The target is an addiction module toxin of the RelE/StbE family, from Cyanophyceae.

Target sequence: MSYQIEFSRRAEKNLKRLSRQDQKRISDKIDTLAQEPRPSGVEKLQGRGEDAYRIRVGMYRVLYEIRDRELVILGVAEKVHWLVK

Starting nanobody, numbered sequentially along the chain: QVQLQESGGGLVQAGGSLRLSCAASGNISSINSMGWYRQAPGKEREFVASIYRVVGEDYADSVKGRFTISRDNAKNTVYLQMNSLKPEDTAVYYCAVSRRTRFRAPGQADYWGQGTQVTVSS

Backbone model:
Amino acid sequence: MSYQIEFSRRAEKNLKRLSRQDQKRISDKIDTLAQEPRPSGVEKLQGRGEDAYRIRVGMYRVLYEIRDRELVILGVAEKVHWLVK
Amino acid sequence: QVQLQESGGGLVQAGGSLRLSCAASGNISSINSMGWYRQAPGKEREFVASIYRVVGEDYADSVKGRFTISRDNAKNTVYLQMNSLKPEDTAVYYCAVSRRTRFRAPGQADYWGQGTQVTVSS
């Protein structure tokens, strides 16, 4: 049974700024999360609630949360933005 | 489940325009992408265009610059504006929707409409 993919407004803004090629690559990865929401290599995030995760897609990181039957995309950013901060 | 109703097909001369509509109804809350396919006599069904809730649109190379996909979220309706029509655009046009954030292959669609005929005469 697959999860329903939802997007926060922040995630929508993040994705719209990316190139079409990067949008496609990230969207394809998000679609795989609907079938396997905790793939190998995923990072569980501490301090954001019990079920928040970050996964790598090329130079980007996708932040998401699992809620019941939903997978909510919370943000997308290059790793350099998160390493500096 | 989800019902799709296409409209707007018809007969048009080459160089003309048509606008197709596809109204979605039923249990549509999980739909993240919508699109159009077409099937000419004796050919396989082929991708025409898709539009995504979040990440833009895709077009088949054969229609880029001539066709424009758009959506009206309030009416749960997707449109295909077809300009500069050519006889090779003659086909049955099918609306399709998917729970995926993006789709292009026919197998990635979750629901299909019954189709609307477009005929372009020379």
């Amino acid at each position: 049974m697959s999860y329903q993919i939802e997007f926060s407004r922040r995630a929508e803004k993040n994705l719209k700024r990316l190139s079409r090629q990067d949008q496609k690559r990230i969207s394809d990865k998000i679609d795989t999360l609907a079938q396997e929401p905790r793939p190998s290599g995923v990072e569980k995030l501490q301090g954001r609630g019990e079920d928040a995760y970050r996964i790598r897609v090329g130079m980007y990181r996708v932040l998401y949360e699992i809620r019941d039957r939903e997978l909510v995309i919370l943000g997308v950013a290059e790793k350099v933005h998160w390493l500096v901060k | 489940q989800v019902q799709l109703q296409e409209s707007g097909g018809g007969l048009v001369q080459a160089g003309g325009s048509l606008r197709l509509s596809c109204a979605a109804s039923g249990n549509i809350s999980s739909i993240n992408s919508m699109g159009w396919y077409r099937q000419a006599p004796g050919k396989e069904r082929e991708f025409v265009a898709s539009i995504y809730r979040v990440v833009g649109e895709d077009y088949a190379d054969s229609v880029k610059g001539r066709f424009t996909i758009s959506r009206d979220n309030a009416k749960n309706t997707v449109y295909l504006q077809m300009n500069s029509l050519k006889p090779e655009d003659t086909a049955v046009y099918y609306c399709a929707v998917s729970r995926r954030t993006r789709f292009r292959a026919p197998g990635q669609a979750d629901y299909w409409g019954q189709g609307t005929q477009v005929t372009v005469s020379s």

Every structure, gain, loss and tie described here is a computed estimate, not a laboratory measurement.

Step 1 tests S30I/R53A on the starting nanobody. S30, in CDR1, only grazes Q4 on a strand of the target, while R53, in CDR2, forms a salt bridge with the target's E6. The variant scores below the starting design, which remains the current lead. The model no longer settles on a reliable pose, so the new contacts cannot be read. Alanine has no charge to offer E6, which probably contributes to the loss.

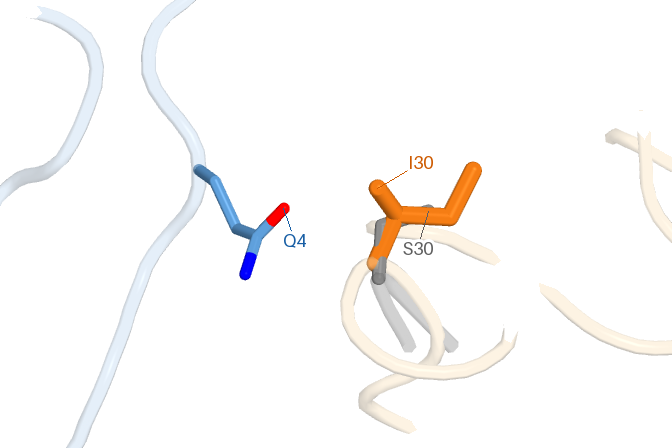
S30I close-up beside target residue Q4, with the old side chain in gray, the new one in orange and the target's residues in blue. In every panel, a dashed line is a polar contact in that particular model; some don't hold up in repeat predictions, and the text doesn't count them.

Step 2 applies R53P/G56R/D58A, all in CDR2. In the current lead, R53 pairs with the target's E6, G56 makes slight contact with R20, and D58 forms a salt bridge with K24 on a target helix. Predicted binding is far weaker, and the lead is unchanged. Again no dependable pose emerges. A likely factor is charge: the set removes two side chains that face opposite charges and places a new arginine near the target's R20.

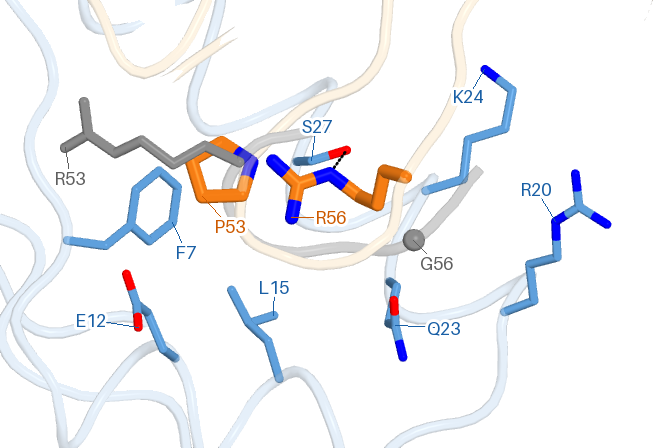
G56R and R53P close-up, with target residues F7, E12, L15, R20, Q23, K24 and S27.

Step 3 combines N32L/D58N/R102L, one substitution in each CDR. The side chain of N32 hydrogen-bonds with the backbone of the target's I5, and D58 pairs with K24. R102 forms a salt bridge with D28 and lies against K24 and S27, although its charge matches that of K24. The triple variant falls far below the current lead and is not kept. With its pose uncertain, the replacement contacts are unknown. D58N and R102L each remove a charge that has an opposite partner on the target, a plausible reason for the drop.

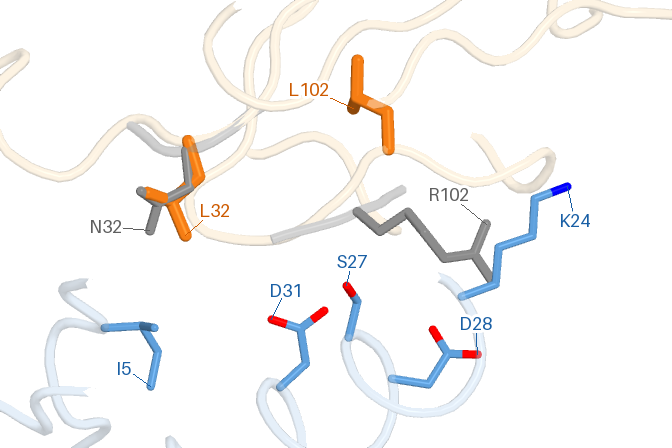
R102L and N32L close-up, the variant laid onto the earlier design's pose, with target residues I5, K24, S27, D28 and D31.

Step 4 makes G56R/D58E/T101A. G56 and D58 have the contacts already described, with R20 and K24. T101, in CDR3, sits against the target's F7 and D31; its side chain hydrogen-bonds with D31 and with the backbone of S27, and its own backbone also bonds to D31. The outcome is a large loss, so the starting design still leads. No trustworthy pose is available for comparison. D58E keeps the negative charge, but alanine is smaller than threonine and probably fills the space beside F7 and D31 less well.

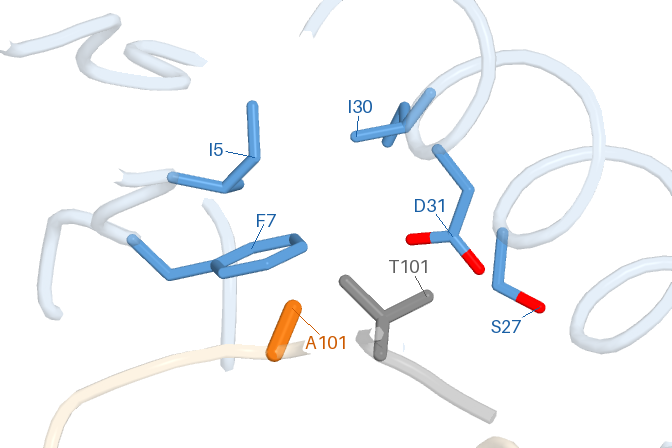
T101A close-up, with target residues I5, F7, S27, I30 and D31.

Step 5 introduces V55A/R100L/R104T. V55, in CDR2, lies against the target's L15 and Q23. R100, in CDR3, both packs against D31 and forms a salt bridge with it, whereas R104 has no lasting contact. This variant scores above the current lead and replaces it, so A55, L100 and T104 are carried forward. A55 keeps Q23 but loses L15, L100 still lies against D31 without the salt bridge, and T104 remains clear of the target. Elsewhere, R53 gains contact with E12 and R102 loses its packing on S27. These changes do not clearly explain the gain, and the three substitutions cannot be separated.

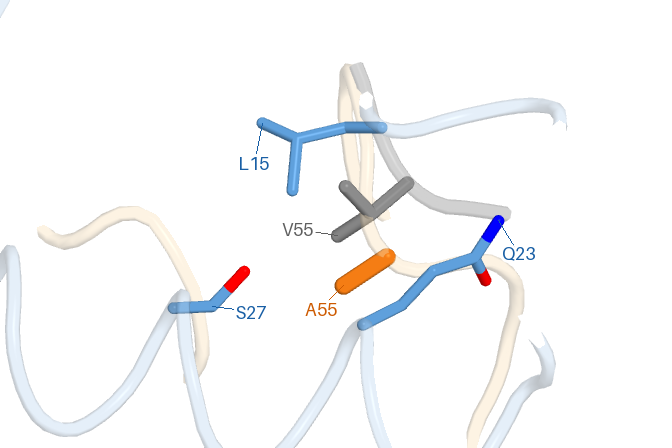
V55A close-up, with target residues L15, Q23 and S27.

Step 6 adds N32L/T101I to the new lead. N32 still bonds through its side chain to the backbone of I5. T101 keeps its hydrogen bonds with D31 and the S27 backbone and now also touches I5, along with F7 and D31. Predicted binding is stronger, and both substitutions join the lead. L32 packs against I5 instead of hydrogen-bonding there. I101 loses the side-chain hydrogen bonds but keeps the backbone bond to D31, and it touches I5, F7, S27, I30 and D31. The likely advantage is greasy side chains meeting greasy target residues, though the pair shares the credit.

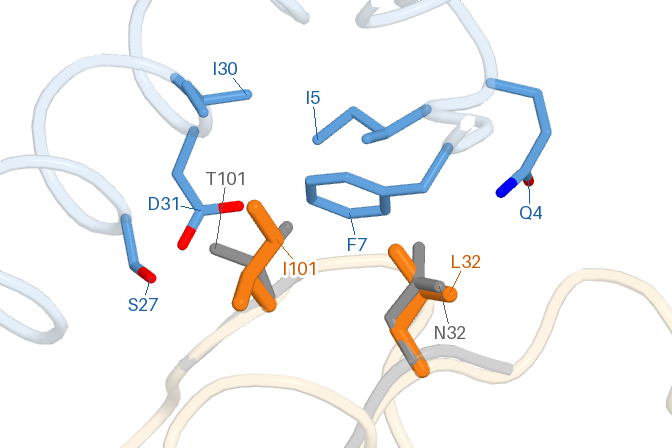
T101I and N32L close-up, with target residues Q4, I5, F7, S27, I30 and D31.

Step 7 changes three neighbors in CDR3: L100N/I101M/R102Y. L100 lies against D31, and I101 has the contacts just listed. R102 forms a salt bridge with D28, packs on K24, S27 and D28, and makes a backbone hydrogen bond to D31. The variant scores far below the current lead, which stands. N100 still reaches D31, M101 keeps most of its neighbors but loses I5, and Y102 retains K24, S27 and the backbone bond. What disappears is the salt bridge with D28, since tyrosine is uncharged; that may account for part of the loss.

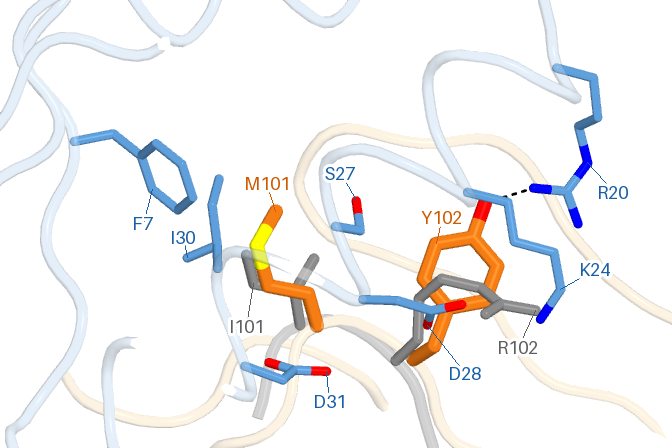
I101M and R102Y close-up, with target residues F7, R20, K24, S27, D28, I30 and D31.

Step 8 tries D58T/L100V/I101V. D58 holds its salt bridge with K24, L100 rests on D31, and I101 covers the patch around F7 and I30. Predicted binding is much weaker, and nothing is carried forward. The pose is too uncertain to show what the new residues touch. Threonine cannot replace the charge that D58 presents to K24, which is one probable cause; the two valines, both slightly smaller than the residues they replace, may also matter.

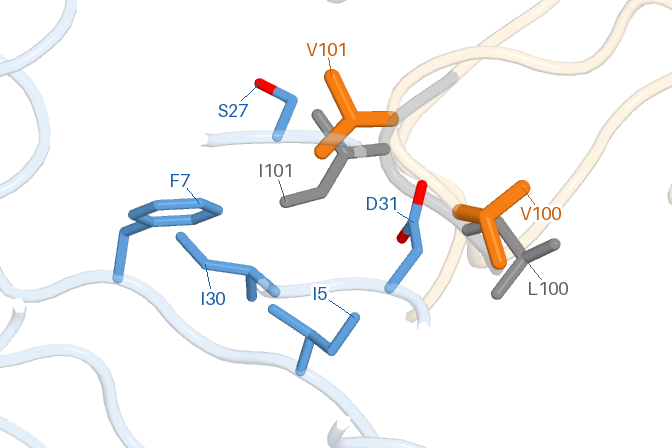
I101V and L100V close-up, the variant laid onto the earlier design's pose, with target residues I5, F7, S27, I30 and D31.

Step 9 pairs L100R with R102S. The first restores the starting residue at a position touching D31; the second replaces the arginine that pairs with D28 and packs on K24 and S27. The result is far worse than the current lead, and the design reverts. R100 packs on D31 but does not regain its salt bridge, and S102 keeps only the backbone hydrogen bond to D31. Serine is short and uncharged, so the lost pairing with D28 is a reasonable explanation, although L100R could also contribute.

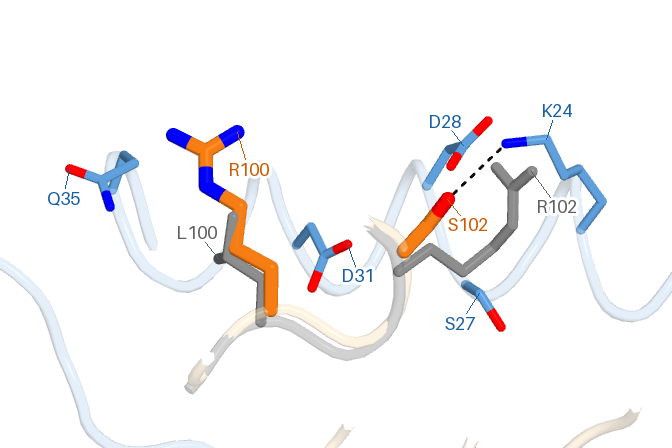
R102S and L100R close-up, with target residues K24, S27, D28, D31 and Q35.

Step 10 makes S30G/F103L. S30 packs on Q4 and bonds to it through its backbone, while F103, in CDR3, has no lasting contact with the target. The double variant scores above the current lead, so G30 and L103 are carried forward. G30 keeps the backbone hydrogen bond but, having no side chain, gives up the packing. L103 stays out of contact. Nothing in these contacts explains the improvement, and it cannot be assigned to either substitution.

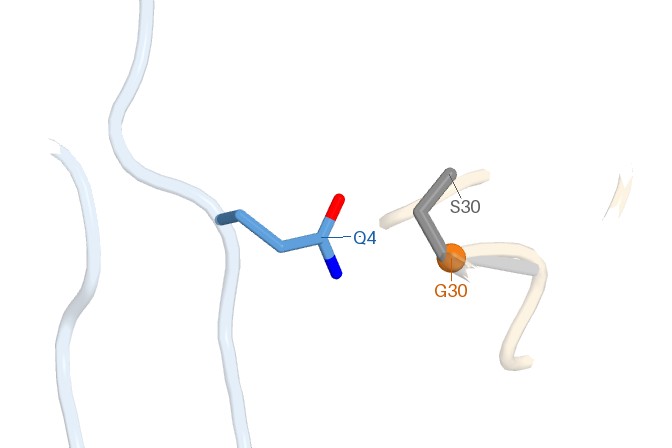
S30G close-up beside target residue Q4.

Step 11 tests V54I/G56V in CDR2. V54 packs on the target's F7, E12 and L15, and G56 has no steady contact in the current lead. Predicted binding drops sharply, and both substitutions are discarded. The whole pose shifts: I54 keeps E12 and L15 but loses F7, while V56 gains Q23 and K24. Valine is bulkier than glycine, so it may push the loop out of its earlier placement, and the added contacts do not compensate.

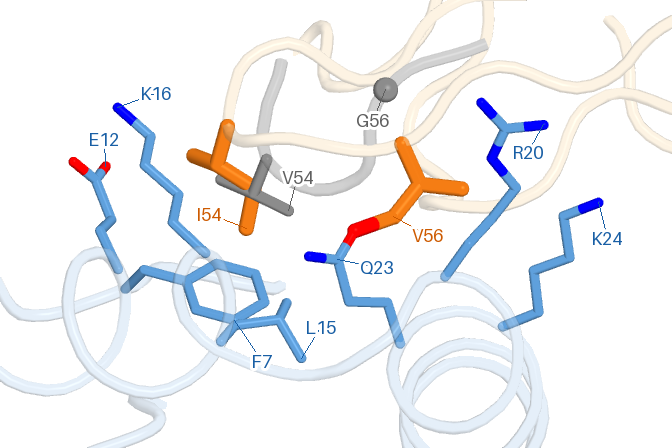
V54I and G56V close-up, with target residues F7, E12, L15, K16, R20, Q23 and K24.

Step 12 brings V54I back, this time with Y52S and D110A. V54 again covers F7, E12 and L15, whereas neither Y52 in CDR2 nor D110 in CDR3 steadily touches the target. The variant ranks above the current lead, and S52, I54 and A110 are all kept. I54 holds the same three target residues as valine did. Nearby, A55 now packs on K24, and the backbone of E57 hydrogen-bonds with K24. These extra contacts may help, but the step does not show which substitution brings them. It does show that I54 is tolerated, which casts more suspicion on G56V in the previous step.

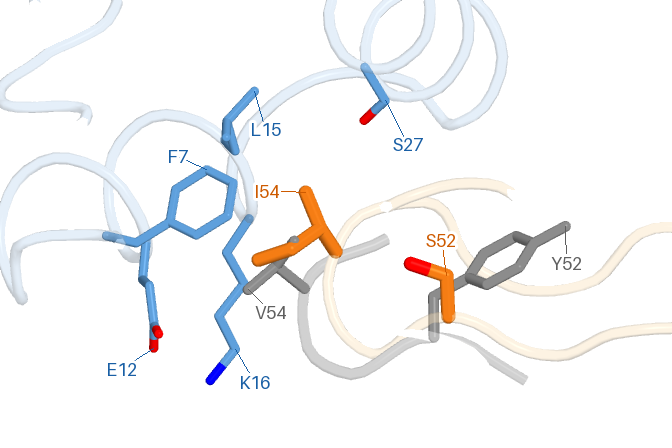
V54I and Y52S close-up, with target residues F7, E12, L15, K16 and S27.

Step 13 applies G30M/G56L/D58N. G30 makes its backbone hydrogen bond to Q4, G56 brushes R20, and D58 pairs with K24. The variant lands far below the current lead, which is retained. M30 preserves the bond to Q4, L56 packs on Q23 and K24, and R53 gains a salt bridge with E6. However, N58 hardly meets K24, and the K24 contacts of A55 and E57 vanish. Losing the negative charge opposite K24 is the likeliest single reason, though the larger residues at 30 and 56 remain possible contributors.

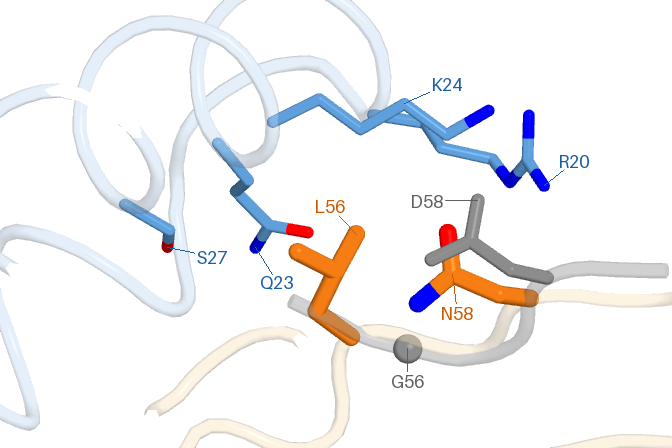
G56L and D58N close-up, with target residues R20, Q23, K24 and S27.

Step 14 reverses two earlier changes with G30S/I54V. G30 bonds to Q4 through its backbone, and I54 packs on F7, E12 and L15. The variant scores level with the current lead and is not adopted. S30 keeps the backbone bond and adds packing on Q4; V54 covers the same three residues as isoleucine, while A55 loses K24. Valine and isoleucine are similar in size and greasiness, which fits the near-tie.

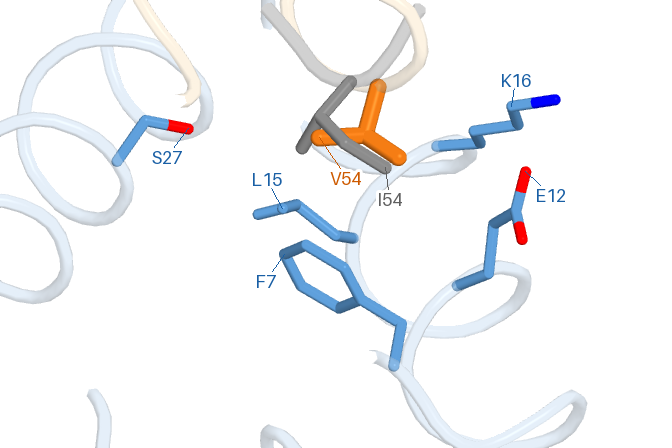
I54V close-up, with target residues F7, E12, L15, K16 and S27.

Step 15 makes G30S/L100R/I101T, returning three positions to their starting residues. G30 bonds to Q4, L100 packs on D31, and I101 covers F7, S27, I30 and D31 while its backbone bonds to D31. Predicted binding is far weaker, so the lead does not change. S30 only skims Q4, and R100 packs on D31 without a salt bridge. T101 recovers its side-chain hydrogen bonds with D31 and the S27 backbone but loses I30. Replacing a greasy side chain with a smaller, more polar one probably costs more than those bonds return, although L100R may share the blame.

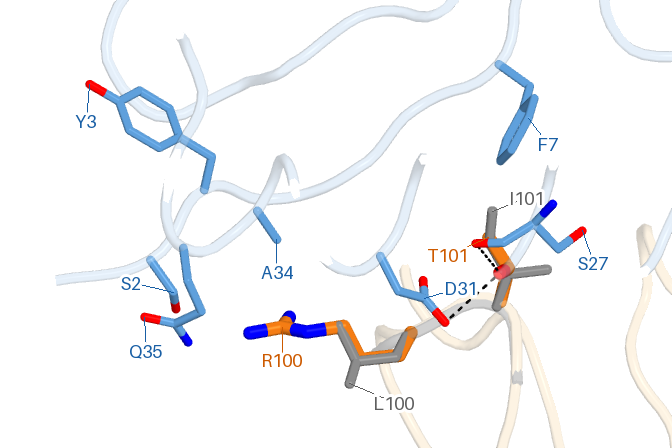
I101T and L100R close-up, with target residues S2, Y3, F7, S27, D31, A34 and Q35.

Step 16 combines G30N/L32G/D58S. G30 bonds to Q4, L32 packs on I5, and D58 pairs with K24. The variant scores far below the current lead and is dropped. N30 packs on Q4 but loses the backbone bond, G32 has no steady contact, and S58 scarcely reaches K24. A55 and E57 lose their K24 contacts as well. Glycine has no side chain to cover I5, and serine has no charge for K24; together these losses plausibly explain the fall.

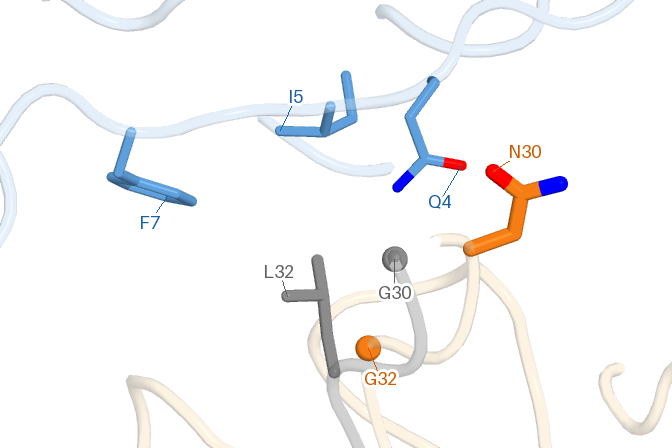
G30N and L32G close-up, with target residues Q4, I5 and F7.

Step 17 tests R99L/R102P in CDR3. R99 lightly touches Q4 and I5, while R102 has its salt bridge with D28, its packing on K24, S27 and D28, and its backbone bond to D31. The outcome is a large drop, and the lead stays in place. No reliable pose remains to show the new contacts. Proline cannot supply the charge that faces D28, a likely part of the problem, but the effect of R99L is not isolated.

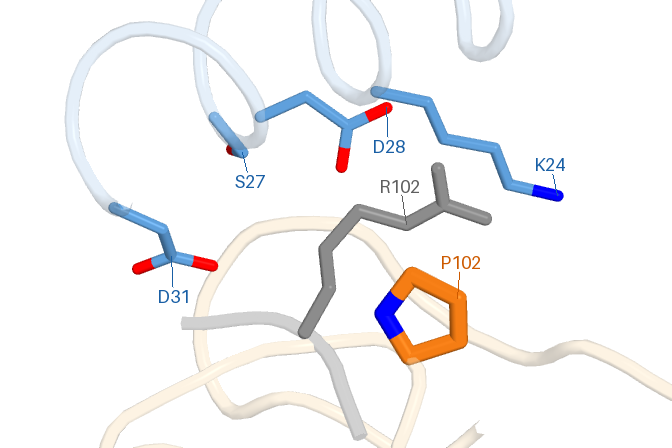
R102P close-up, the variant laid onto the earlier design's pose, with target residues K24, S27, D28 and D31.

The best design overall is the one adopted at step 12, which is predicted to bind far more strongly than the starting nanobody: QVQLQESGGGLVQAGGSLRLSCAASGNISGILSMGWYRQAPGKEREFVASISRIAGEDYADSVKGRFTISRDNAKNTVYLQMNSLKPEDTAVYYCAVSRLIRLTAPGQAAYWGQGTQVTVSS

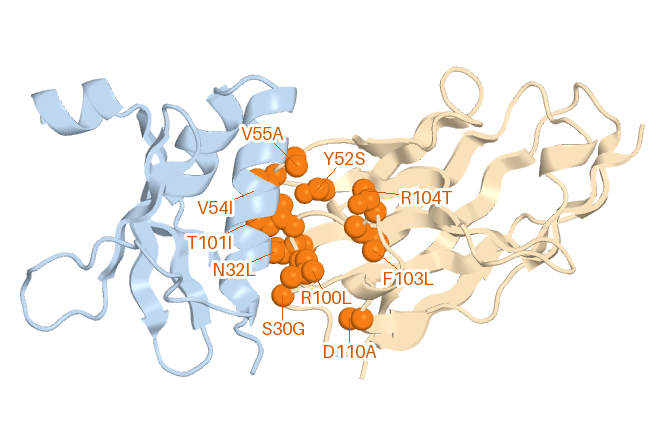
The whole final complex, with the target in pale blue, the binder in pale orange and the side chains that differ from the start as orange spheres.

The predictions favor a binder that meets this target with greasy side chains at its center and well-placed charges around them. Position 101 does best with isoleucine, which covers F7, S27, I30 and D31; the variants carrying alanine, valine, methionine or threonine there all fare much worse, though always with other changes. Position 54 wants a medium-sized greasy residue against F7, E12 and L15, and valine and isoleucine appear nearly interchangeable. Leucine at 32 suits I5, and leucine at 100 belongs to the better designs, although neither is tested alone.

The charged positions call for more caution. R102 faces D28, and every variant that replaces it loses heavily. D58 faces K24, and every variant that changes it also loses heavily, even when glutamate keeps the charge. Arginine at 53 can pair with E6 or E12, and both variants without it do worse. Because each of these changes comes with others, the evidence supports keeping the residues without measuring what each contributes.

Small residues are the safer choice at 30 and 56. Glycine and serine both appear at 30 in designs that score well, while arginine, valine and leucine at 56 appear only in variants that lose badly. Extra contacts alone are a poor guide: V56 and L56 both gain them in designs that fall far behind.